# Mutating a minibinder against DNA polymerase III subunit chi

Target, DNA polymerase III subunit chi from Hyphomicrobiales: MADVWFYHLDREPVEDVLPGLLARGLQRGLRMAVQSPSVDRLILLSERLWAYEDVAFLAHGDDTTPMPEAQPIFLTASDANPNASAYRFFIDGAEPANVGNLARVSIMFDGNDPAIVEQARALWKRCKAEGHAISYWKQDEERRWKNQASS

Starting binder, 66 residues: SKKKKRKLEKIGELKAFLEILENGDEESIKKLLSDPEIREAFKELYEEAKKQNAEYYVEILEKYLN

This is the structural model for those sequences.
Amino acid sequence: MADVWFYHLDREPVEDVLPGLLARGLQRGLRMAVQSPSVDRLILLSERLWAYEDVAFLAHGDDTTPMPEAQPIFLTASDANPNASAYRFFIDGAEPANVGNLARVSIMFDGNDPAIVEQARALWKRCKAEGHAISYWKQDEERRWKNQASS
Amino acid sequence: SKKKKRKLEKIGELKAFLEILENGDEESIKKLLSDPEIREAFKELYEEAKKQNAEYYVEILEKYLN
Repeated sequence: MADVWFYHLDREPVEDVLPGLLARGLQRGLRMAVQSPSVDRLILLSERLWAYEDVAFLAHGDDTTPMPEAQPIFLTASDANPNASAYRFFIDGAEPANVGNLARVSIMFDGNDPAIVEQARALWKRCKAEGHAISYWKQDEERRWKNQASS
Repeated sequence: SKKKKRKLEKIGELKAFLEILENGDEESIKKLLSDPEIREAFKELYEEAKKQNAEYYVEILEKYLN
């Protein structure tokens, strides 16, 4: 069973939010992956990671980087998990192929896109029916993440 | 921390620095790293790569530790 966390994005784009989450994961020694069907998004995210403020170095690679198994953060357009991450982020409508193989599944979805919201609701219902632990997060006016629901 | 950020800023753009270390001329790299301030920042980067378990970058950086 996995913890499935839904991040409702309505105040900031994912490339302004996700680097901070990844930085915290690196400090915890986690191996992580980020999956998006959009190569342009992954390039933008990588640029943000290279220029991240208070920690100058957020080590990562993507589908073009050698030795993906040696990366603490792996950015990919595929379902591959070469760095054996247990914490995987799904952005831009990407869906997990197998939730049960992961410790944490993070669905970061554009709350301003009705089709993406509908997709996220369907995934929520499926994960709940499969018995996963689900949490739903949304930012308040001060951009702090608040738990809105758990099941 | 802010102190660590200041030291790393002496390296310049981090991505470009790592690309030079990976693909650049070894003699030119050793000359660059002979600058005491750059070498101190380089050592901080190496320690950070180890803390992150970033084995790919640890191997690149280890080449020039001595």

The site comprised the target's helical residues Leu26 and Trp50 and its loop stretches Tyr52–His60 and Thr65–Pro72. The starting binder met it with helices 2, 4 and 5 and the loop between the last two. All structures and binding effects here were computed, and however plausible, none was measured. Each variant was made from the best design so far, called the current lead. Target residues are marked as such, and all others are the binder's.

## 1. Leu14Met, Glu55Val, Tyr57His

Leu14 lay against target Trp50 and Phe57, and Glu55 made a backbone hydrogen bond with target Ala70. Tyr57 touched target Trp50, Phe57 and Ala59 and hydrogen-bonded to the target's His60 backbone.

Relative to the starting design, these mutations made the predicted interaction much weaker. No reliable binding mode emerged. The smaller histidine may have failed to span tyrosine's contacts, though the other mutations could have contributed.

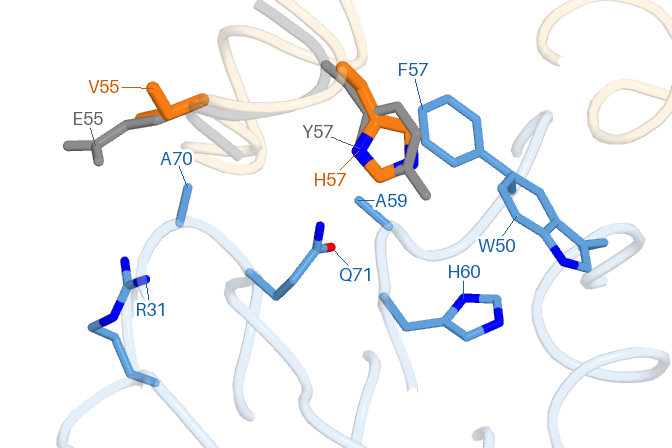
Tyr57His and Glu55Val near target Trp50, Phe57, His60 and Ala70, with old side chains gray, new ones orange and target residues blue. Dashes in these pictures mark polar contacts in a single prediction; the text goes by what most predictions agree on, which may be fewer bonds.

## 2. Glu9Lys, Glu13Ser, Tyr56Phe

Glu9 and Glu13 had no lasting target contact. Tyr56 rested on target Thr65, Pro66, Met67 and Ala70.

The variant was predicted to gain affinity and became the current lead. Lys9 touched target Val55 and formed a salt bridge with target Asp54, while Lys5 paired with target Glu53 and Leu14 reached target Val55. Phe56 kept tyrosine's contacts, and Ser13 made none. Reversing a charge beside this acidic loop probably helped, but was not tested alone.

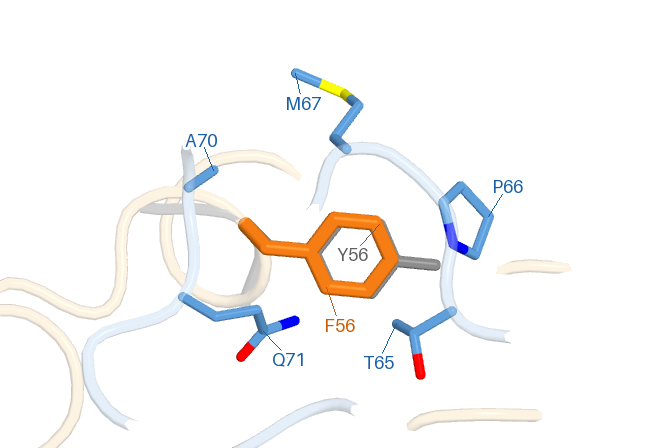
Tyr56Phe beside target Thr65, Pro66, Met67 and Ala70.

## 3. Lys15Ala, Glu22Pro, Ala49Val

Lys15 lay on target Trp50 and Ala49 on target Phe57, while Glu22 had no regular partner.

With these mutations, the target was expected to be held far more weakly. The binder could not be placed with confidence. Alanine lacks lysine's long chain for covering a ring, and proline may have disrupted helix 2.

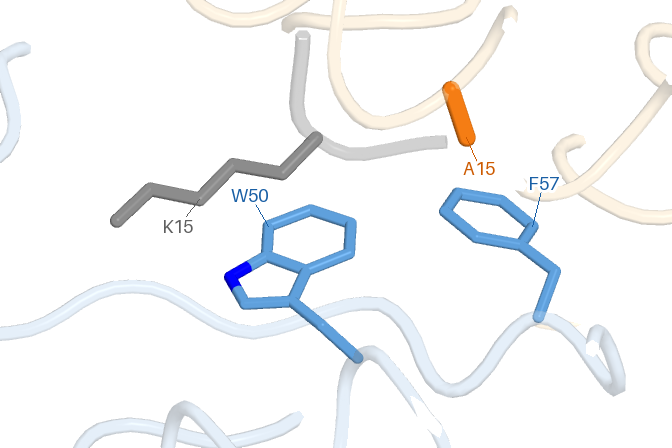
Lys15Ala with target Trp50 and Phe57.

## 4. Glu59Met

Glu59, in helix 5, only grazed target Met67.

Predicted affinity was higher than the current lead's, and the mutation was carried forward. Met59 packed against target Met67, although Phe56 lost touch with target Thr65. A flexible nonpolar chain likely suited the neighboring methionine better than a carboxylate did.

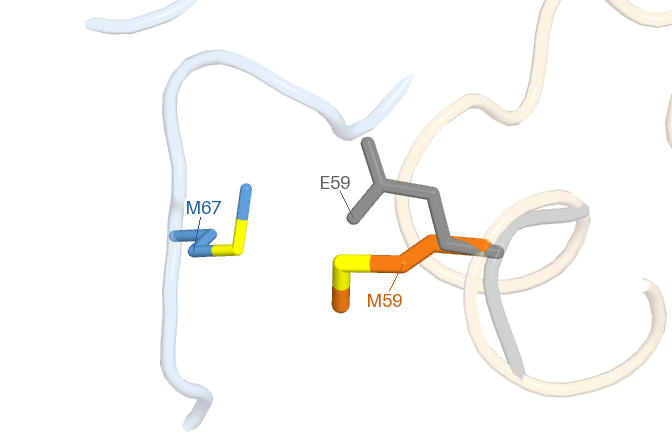
Glu59Met beside target Met67.

## 5. Ala54Thr, Glu55Asp, Phe56Leu

Ala54 sat against target Pro72. Glu55 and Phe56 both made backbone hydrogen bonds with target Ala70, and Phe56 also covered target Pro66 and Met67.

Relative to the current lead, the modelled interaction was much weaker. No dependable pose was found. Changing three consecutive residues may have distorted the start of helix 5, where the two backbones met.

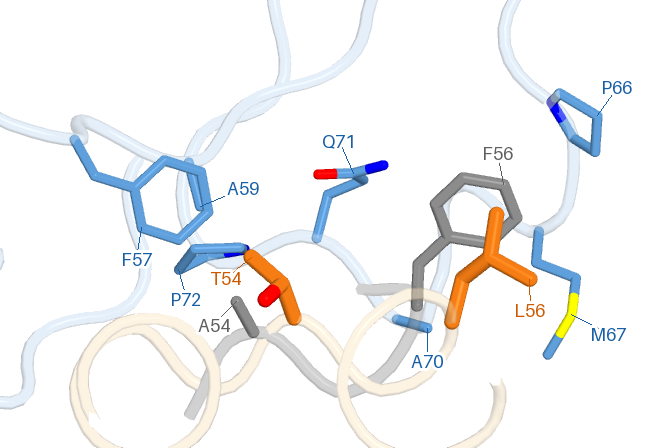
Phe56Leu and Ala54Thr near target Pro66, Met67, Ala70 and Pro72.

## 6. Glu48Met

Glu48, in helix 4, leaned on target Phe57.

The variant was predicted to lose affinity and was dropped. Met48 touched target Ala56 as well as Phe57, and Ala49 regained contact with that ring. These added contacts did not explain the loss.

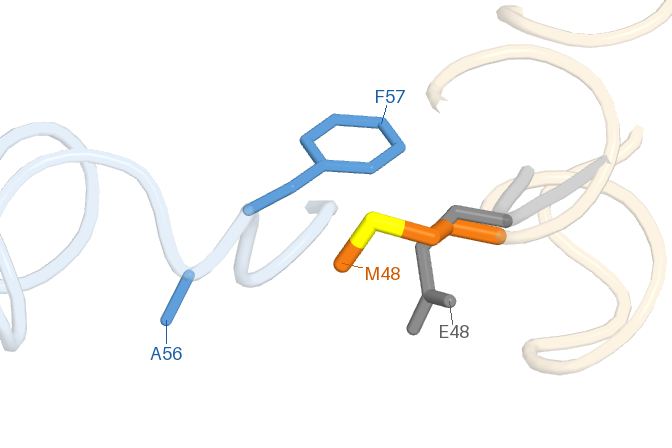
Glu48Met beside target Ala56 and Phe57.

## 7. Lys15Trp, Gln52Leu, Tyr57Met

Lys15 and Tyr57 both touched target Trp50. Gln52 lay against target Leu26 and Phe57 and hydrogen-bonded to the backbone of target Phe57 and Ala59.

This combination was expected to hold the target far more weakly. Its position on the target was unresolved. Leucine and methionine cannot replace the hydrogen bonds of glutamine and tyrosine, which may have mattered.

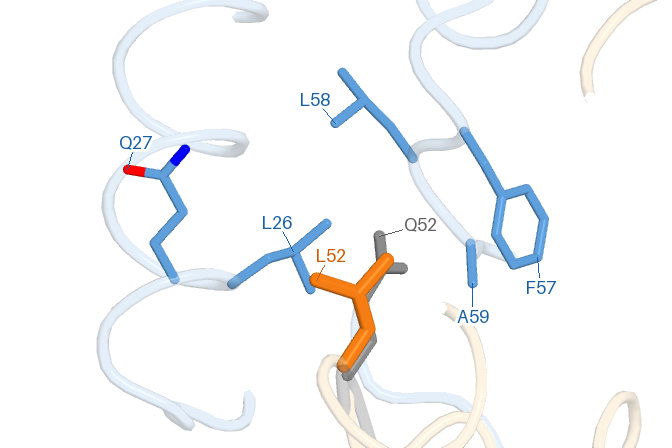
Gln52Leu among target Leu26, Phe57 and Ala59.

## 8. Leu8Phe, Phe56Trp, Tyr57Arg

Leu8 touched target Val55. Phe56 covered target Pro66, Met67 and Ala70, while Tyr57 sat against target Trp50, Phe57 and Ala59.

Computed affinity was far lower than the current lead's. No trustworthy complex resulted. Arginine put a charge among largely nonpolar neighbors, and the larger rings may have crowded the interface.

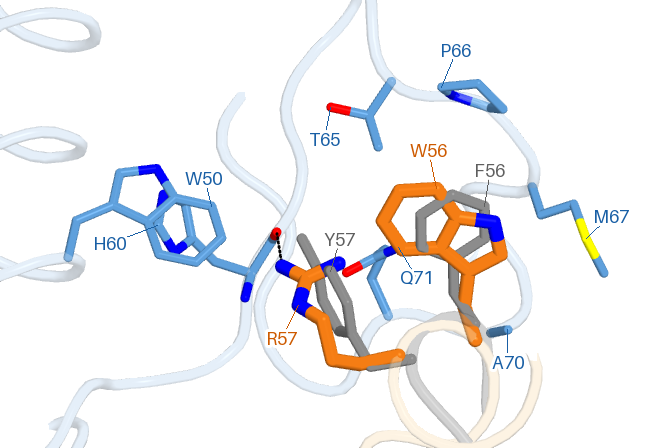
Tyr57Arg and Phe56Trp near target Trp50, His60, Met67 and Ala70.

## 9. Gln52Phe, Asn53Met, Glu55Leu

Gln52 bonded to the target backbone at Phe57 and Ala59, and Glu55 at Ala70. Asn53 brushed target Gly29, Arg31, Ala70 and Pro72.

Together, the mutations made the predicted interaction much weaker. The pose was uncertain. As in variant 7, losing the Gln52 amide was one plausible cause.

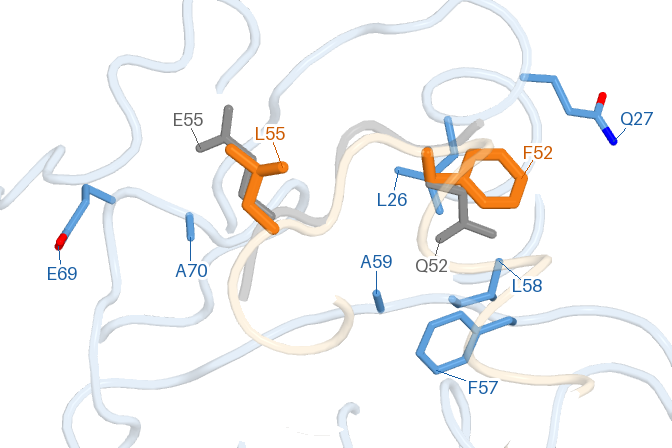
Gln52Phe and Glu55Leu near target Leu26, Phe57, Ala59 and Ala70.

## 10. Lys9Glu, Leu21Phe, Leu45Ala

Lys9 touched target Val55 and paired with target Asp54. Leu45 met target Phe57, and Leu21 had no stable target contact.

The variant was predicted to lose affinity and was set aside. The binder shifted, and Tyr57 reached target Gln71. Ala45 still met target Phe57, and Phe21 found no partner. Glu9 disengaged, Lys5 lost its salt bridge, and Leu8 and Leu14 left target Val55. Charge repulsion may have pushed helix 1 off the acidic loop.

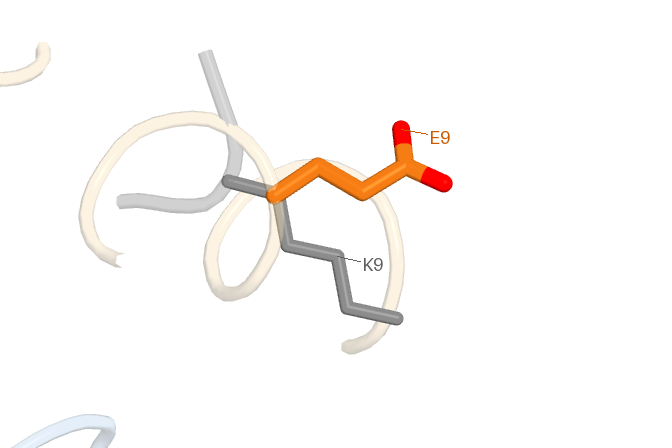
Lys9Glu, with the earlier binder overlaid on the variant's pose and no target residue near enough to draw.

## 11. Lys15Leu, Leu18Val, Met59Val

Lys15 and Leu18 lay on target Trp50, with Leu18 also touching target Phe57. Met59 rested on target Met67.

With these mutations, the modelled hold on the target was far weaker. No convincing pose remained. All three side chains became shorter and may have fallen short of their partners.

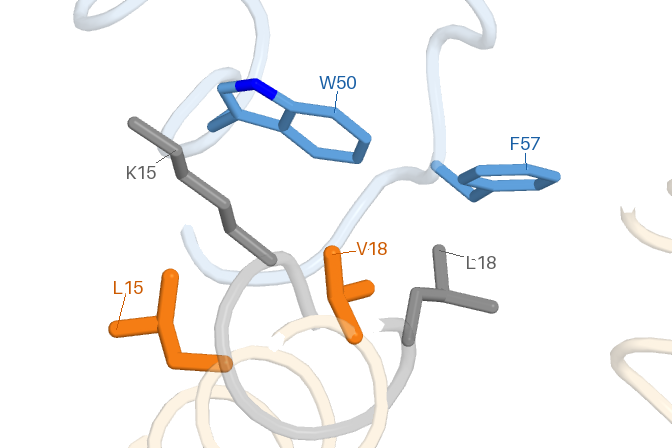
Leu18Val and Lys15Leu with target Trp50 and Phe57.

## 12. Lys5Glu, Asn53Trp, Met59Tyr

Lys5 formed a salt bridge with target Glu53, Asn53 skimmed the site near target Gly29, and Met59 touched target Met67.

Predicted affinity was much lower than the current lead's. The binder had no clear placement. Glu5 could have been repelled by the acidic loop, or the new rings may have been too bulky.

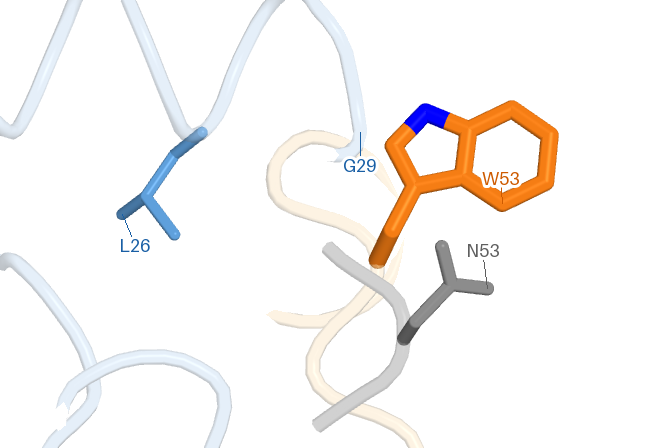
Asn53Trp near target Leu26 and Gly29.

## 13. Lys9Arg, Asn53His, Ala54Gln

Lys9 paired with target Asp54. Ala54 sat on target Pro72, which Asn53 touched only lightly.

Relative to the current lead, the computed interaction was much weaker. No reliable arrangement was found. Arginine preserved the charge, so crowding at positions 53 and 54 was a possible, unconfirmed cause.

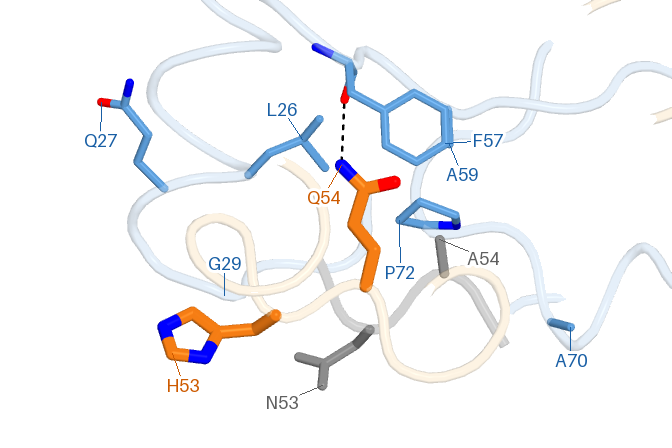
Ala54Gln and Asn53His near target Leu26, Gly29, Ala70 and Pro72.

## 14. Lys5Ile, Leu18Met, Leu45Val

Lys5 paired with target Glu53. Leu18 touched target Trp50 and Phe57, and Leu45 touched the latter.

The variant was predicted to gain a great deal of affinity and became the current lead. Met18 and Val45 kept their predecessors' partners, while contacts along helix 1 rearranged. Ile5 and Arg6 took over from Leu8 and Lys9 on target Val55, and Arg6 replaced Lys9 in the salt bridge to target Asp54. Helix 1 may have fitted the loop better this way, although the mutations' shares could not be separated.

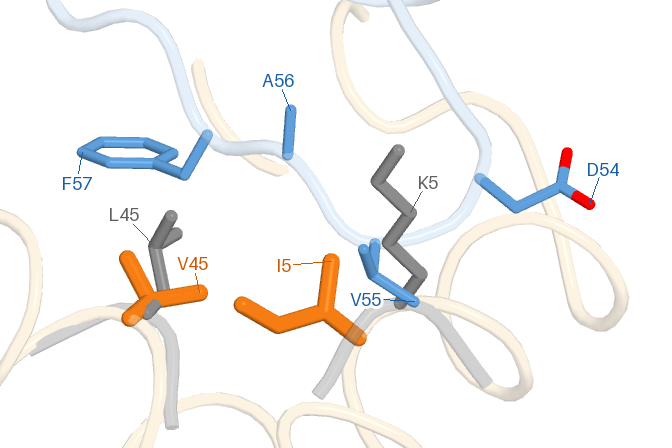
Lys5Ile and Leu45Val near target Asp54, Val55 and Phe57, with the earlier binder overlaid on the variant's pose.

## 15. Lys2Tyr, Leu21Phe, Leu33Ile

Lys2 just brushed target Val55. Leu21 and Leu33 had no persistent target contact.

This variant was expected to hold the target more weakly and was not kept. The new residues added no contacts, and Tyr57 lost the packing and hydrogen bond it had by then gained with target Gln71. Altered packing within the binder may have reached the interface indirectly.

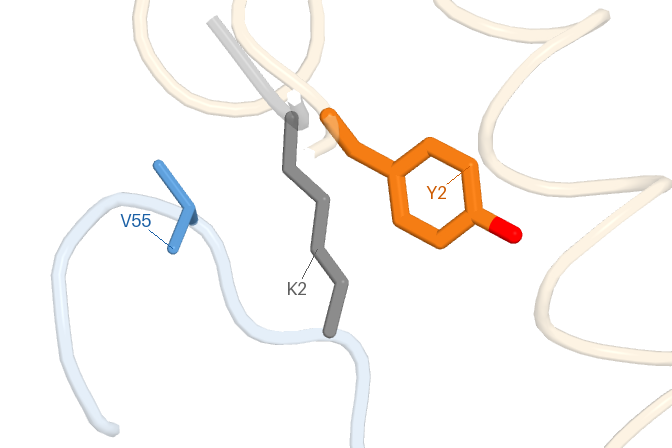
Lys2Tyr near target Val55.

## 16. Ile5Val

Ile5 was packed against target Val55.

Predicted affinity was far lower than the current lead's. Val5 lost that contact and merely grazed target Asp54. Isoleucine's extra carbon apparently supplied the reach needed for target Val55.

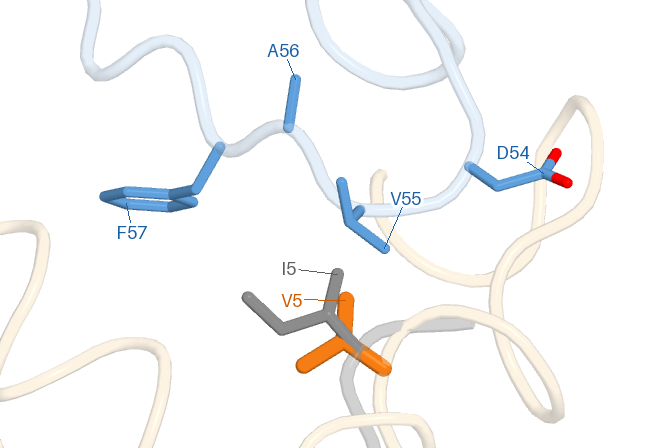
Ile5Val beside target Asp54 and Val55.

## 17. Glu22His, Val45Ala, Phe56Met

Glu22 now touched target Thr65, and Val45 met target Phe57. Phe56 spanned target Thr65, Pro66, Met67 and Ala70.

These mutations made the modelled interaction much weaker. His22 and Ala45 retained the same partners, but Met56 lost both its packing and its backbone hydrogen bond with target Ala70, and Tyr57 parted from target Gln71. A ring at position 56 may have helped seat helix 5.

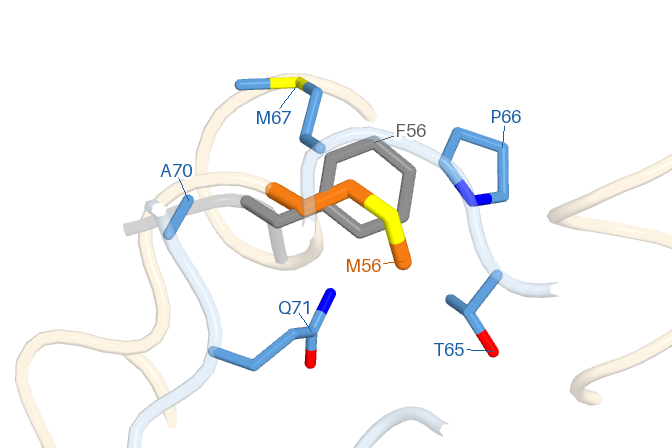
Phe56Met beside target Thr65, Pro66, Met67 and Ala70.

## 18. Lys9Glu, Lys51Gln, Tyr57Phe

Lys9 now touched target Asp54 and hydrogen-bonded to the backbone of target Trp50, Tyr52, Glu53 and Ala56. Tyr57 bonded to target Gln71 and the target's His60 backbone. Lys51 had no consistent partner.

The variant was predicted to lose much of its affinity. It yielded no credible pose. Glutamate cannot donate hydrogen bonds to backbone carbonyls, and phenylalanine lacks tyrosine's hydroxyl, so either could have been responsible.

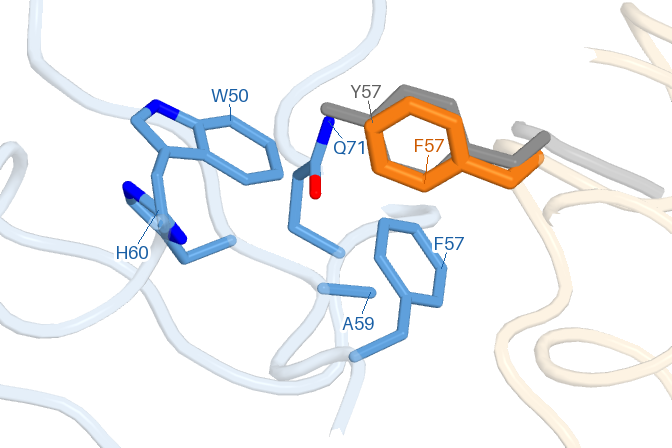
Tyr57Phe among target Trp50, Phe57, His60 and Gln71.

## 19. Glu48Met

Glu48 still leaned on target Phe57.

With this mutation, the target was expected to be held about equally tightly, and the current lead stayed. Met48 kept the contact, and Ile5 also reached target Phe57. Set beside variant 6, this suggested that the mutation's effect depended on the surrounding design.

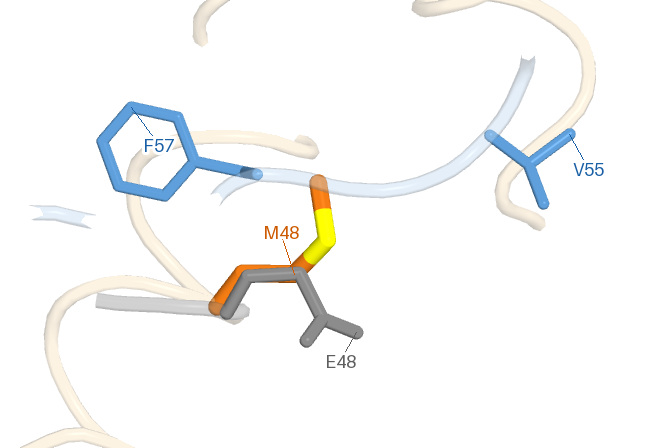
Glu48Met near target Val55 and Phe57.

## The best design

Variant 14 was the best overall, with a confidently modelled interface and far stronger predicted binding than the start. It carried Lys5Ile, Glu9Lys, Glu13Ser, Leu18Met, Leu45Val, Tyr56Phe and Glu59Met.

Final binder: SKKKIRKLKKIGSLKAFMEILENGDEESIKKLLSDPEIREAFKEVYEEAKKQNAEFYVMILEKYLN

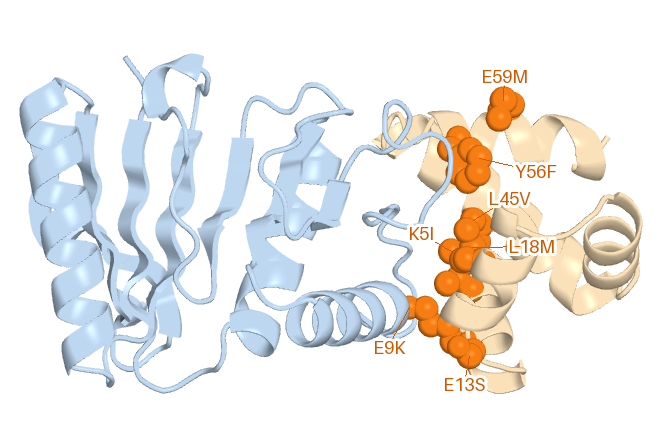
The final complex, with the target pale blue, the binder pale orange and side chains that differ from the start as orange spheres.

## What the target wants from a binder

At the target's acidic loop, the predictions favored positive charge alongside nonpolar packing: Arg6 for target Asp54, Lys9 for the backbone, and Ile5 for target Val55. Across target Trp50, they favored the long chains of Leu14, Lys15 and Met18, while Met18, Val45 and Glu48 flanked target Phe57.

Gln52 and Tyr57 combined packing with hydrogen bonds to the target backbone, and every variant replacing either lost its pose, though always with other mutations present. Along target Thr65–Pro72, the favored arrangement was a small Ala54, backbone bonds from positions 55 and 56, a phenyl ring at 56 and nonpolar Met59. Single mutations gave the clearest evidence, supporting Ile5 and Met59.

The predictions argued against shortening Ile5 and found no benefit in Met48. More tentatively, they disfavored acidic residues at positions 5 and 9, bulk at 53 and 54, and exchanging the hydrogen-bonding groups at 52 and 57 for purely nonpolar side chains.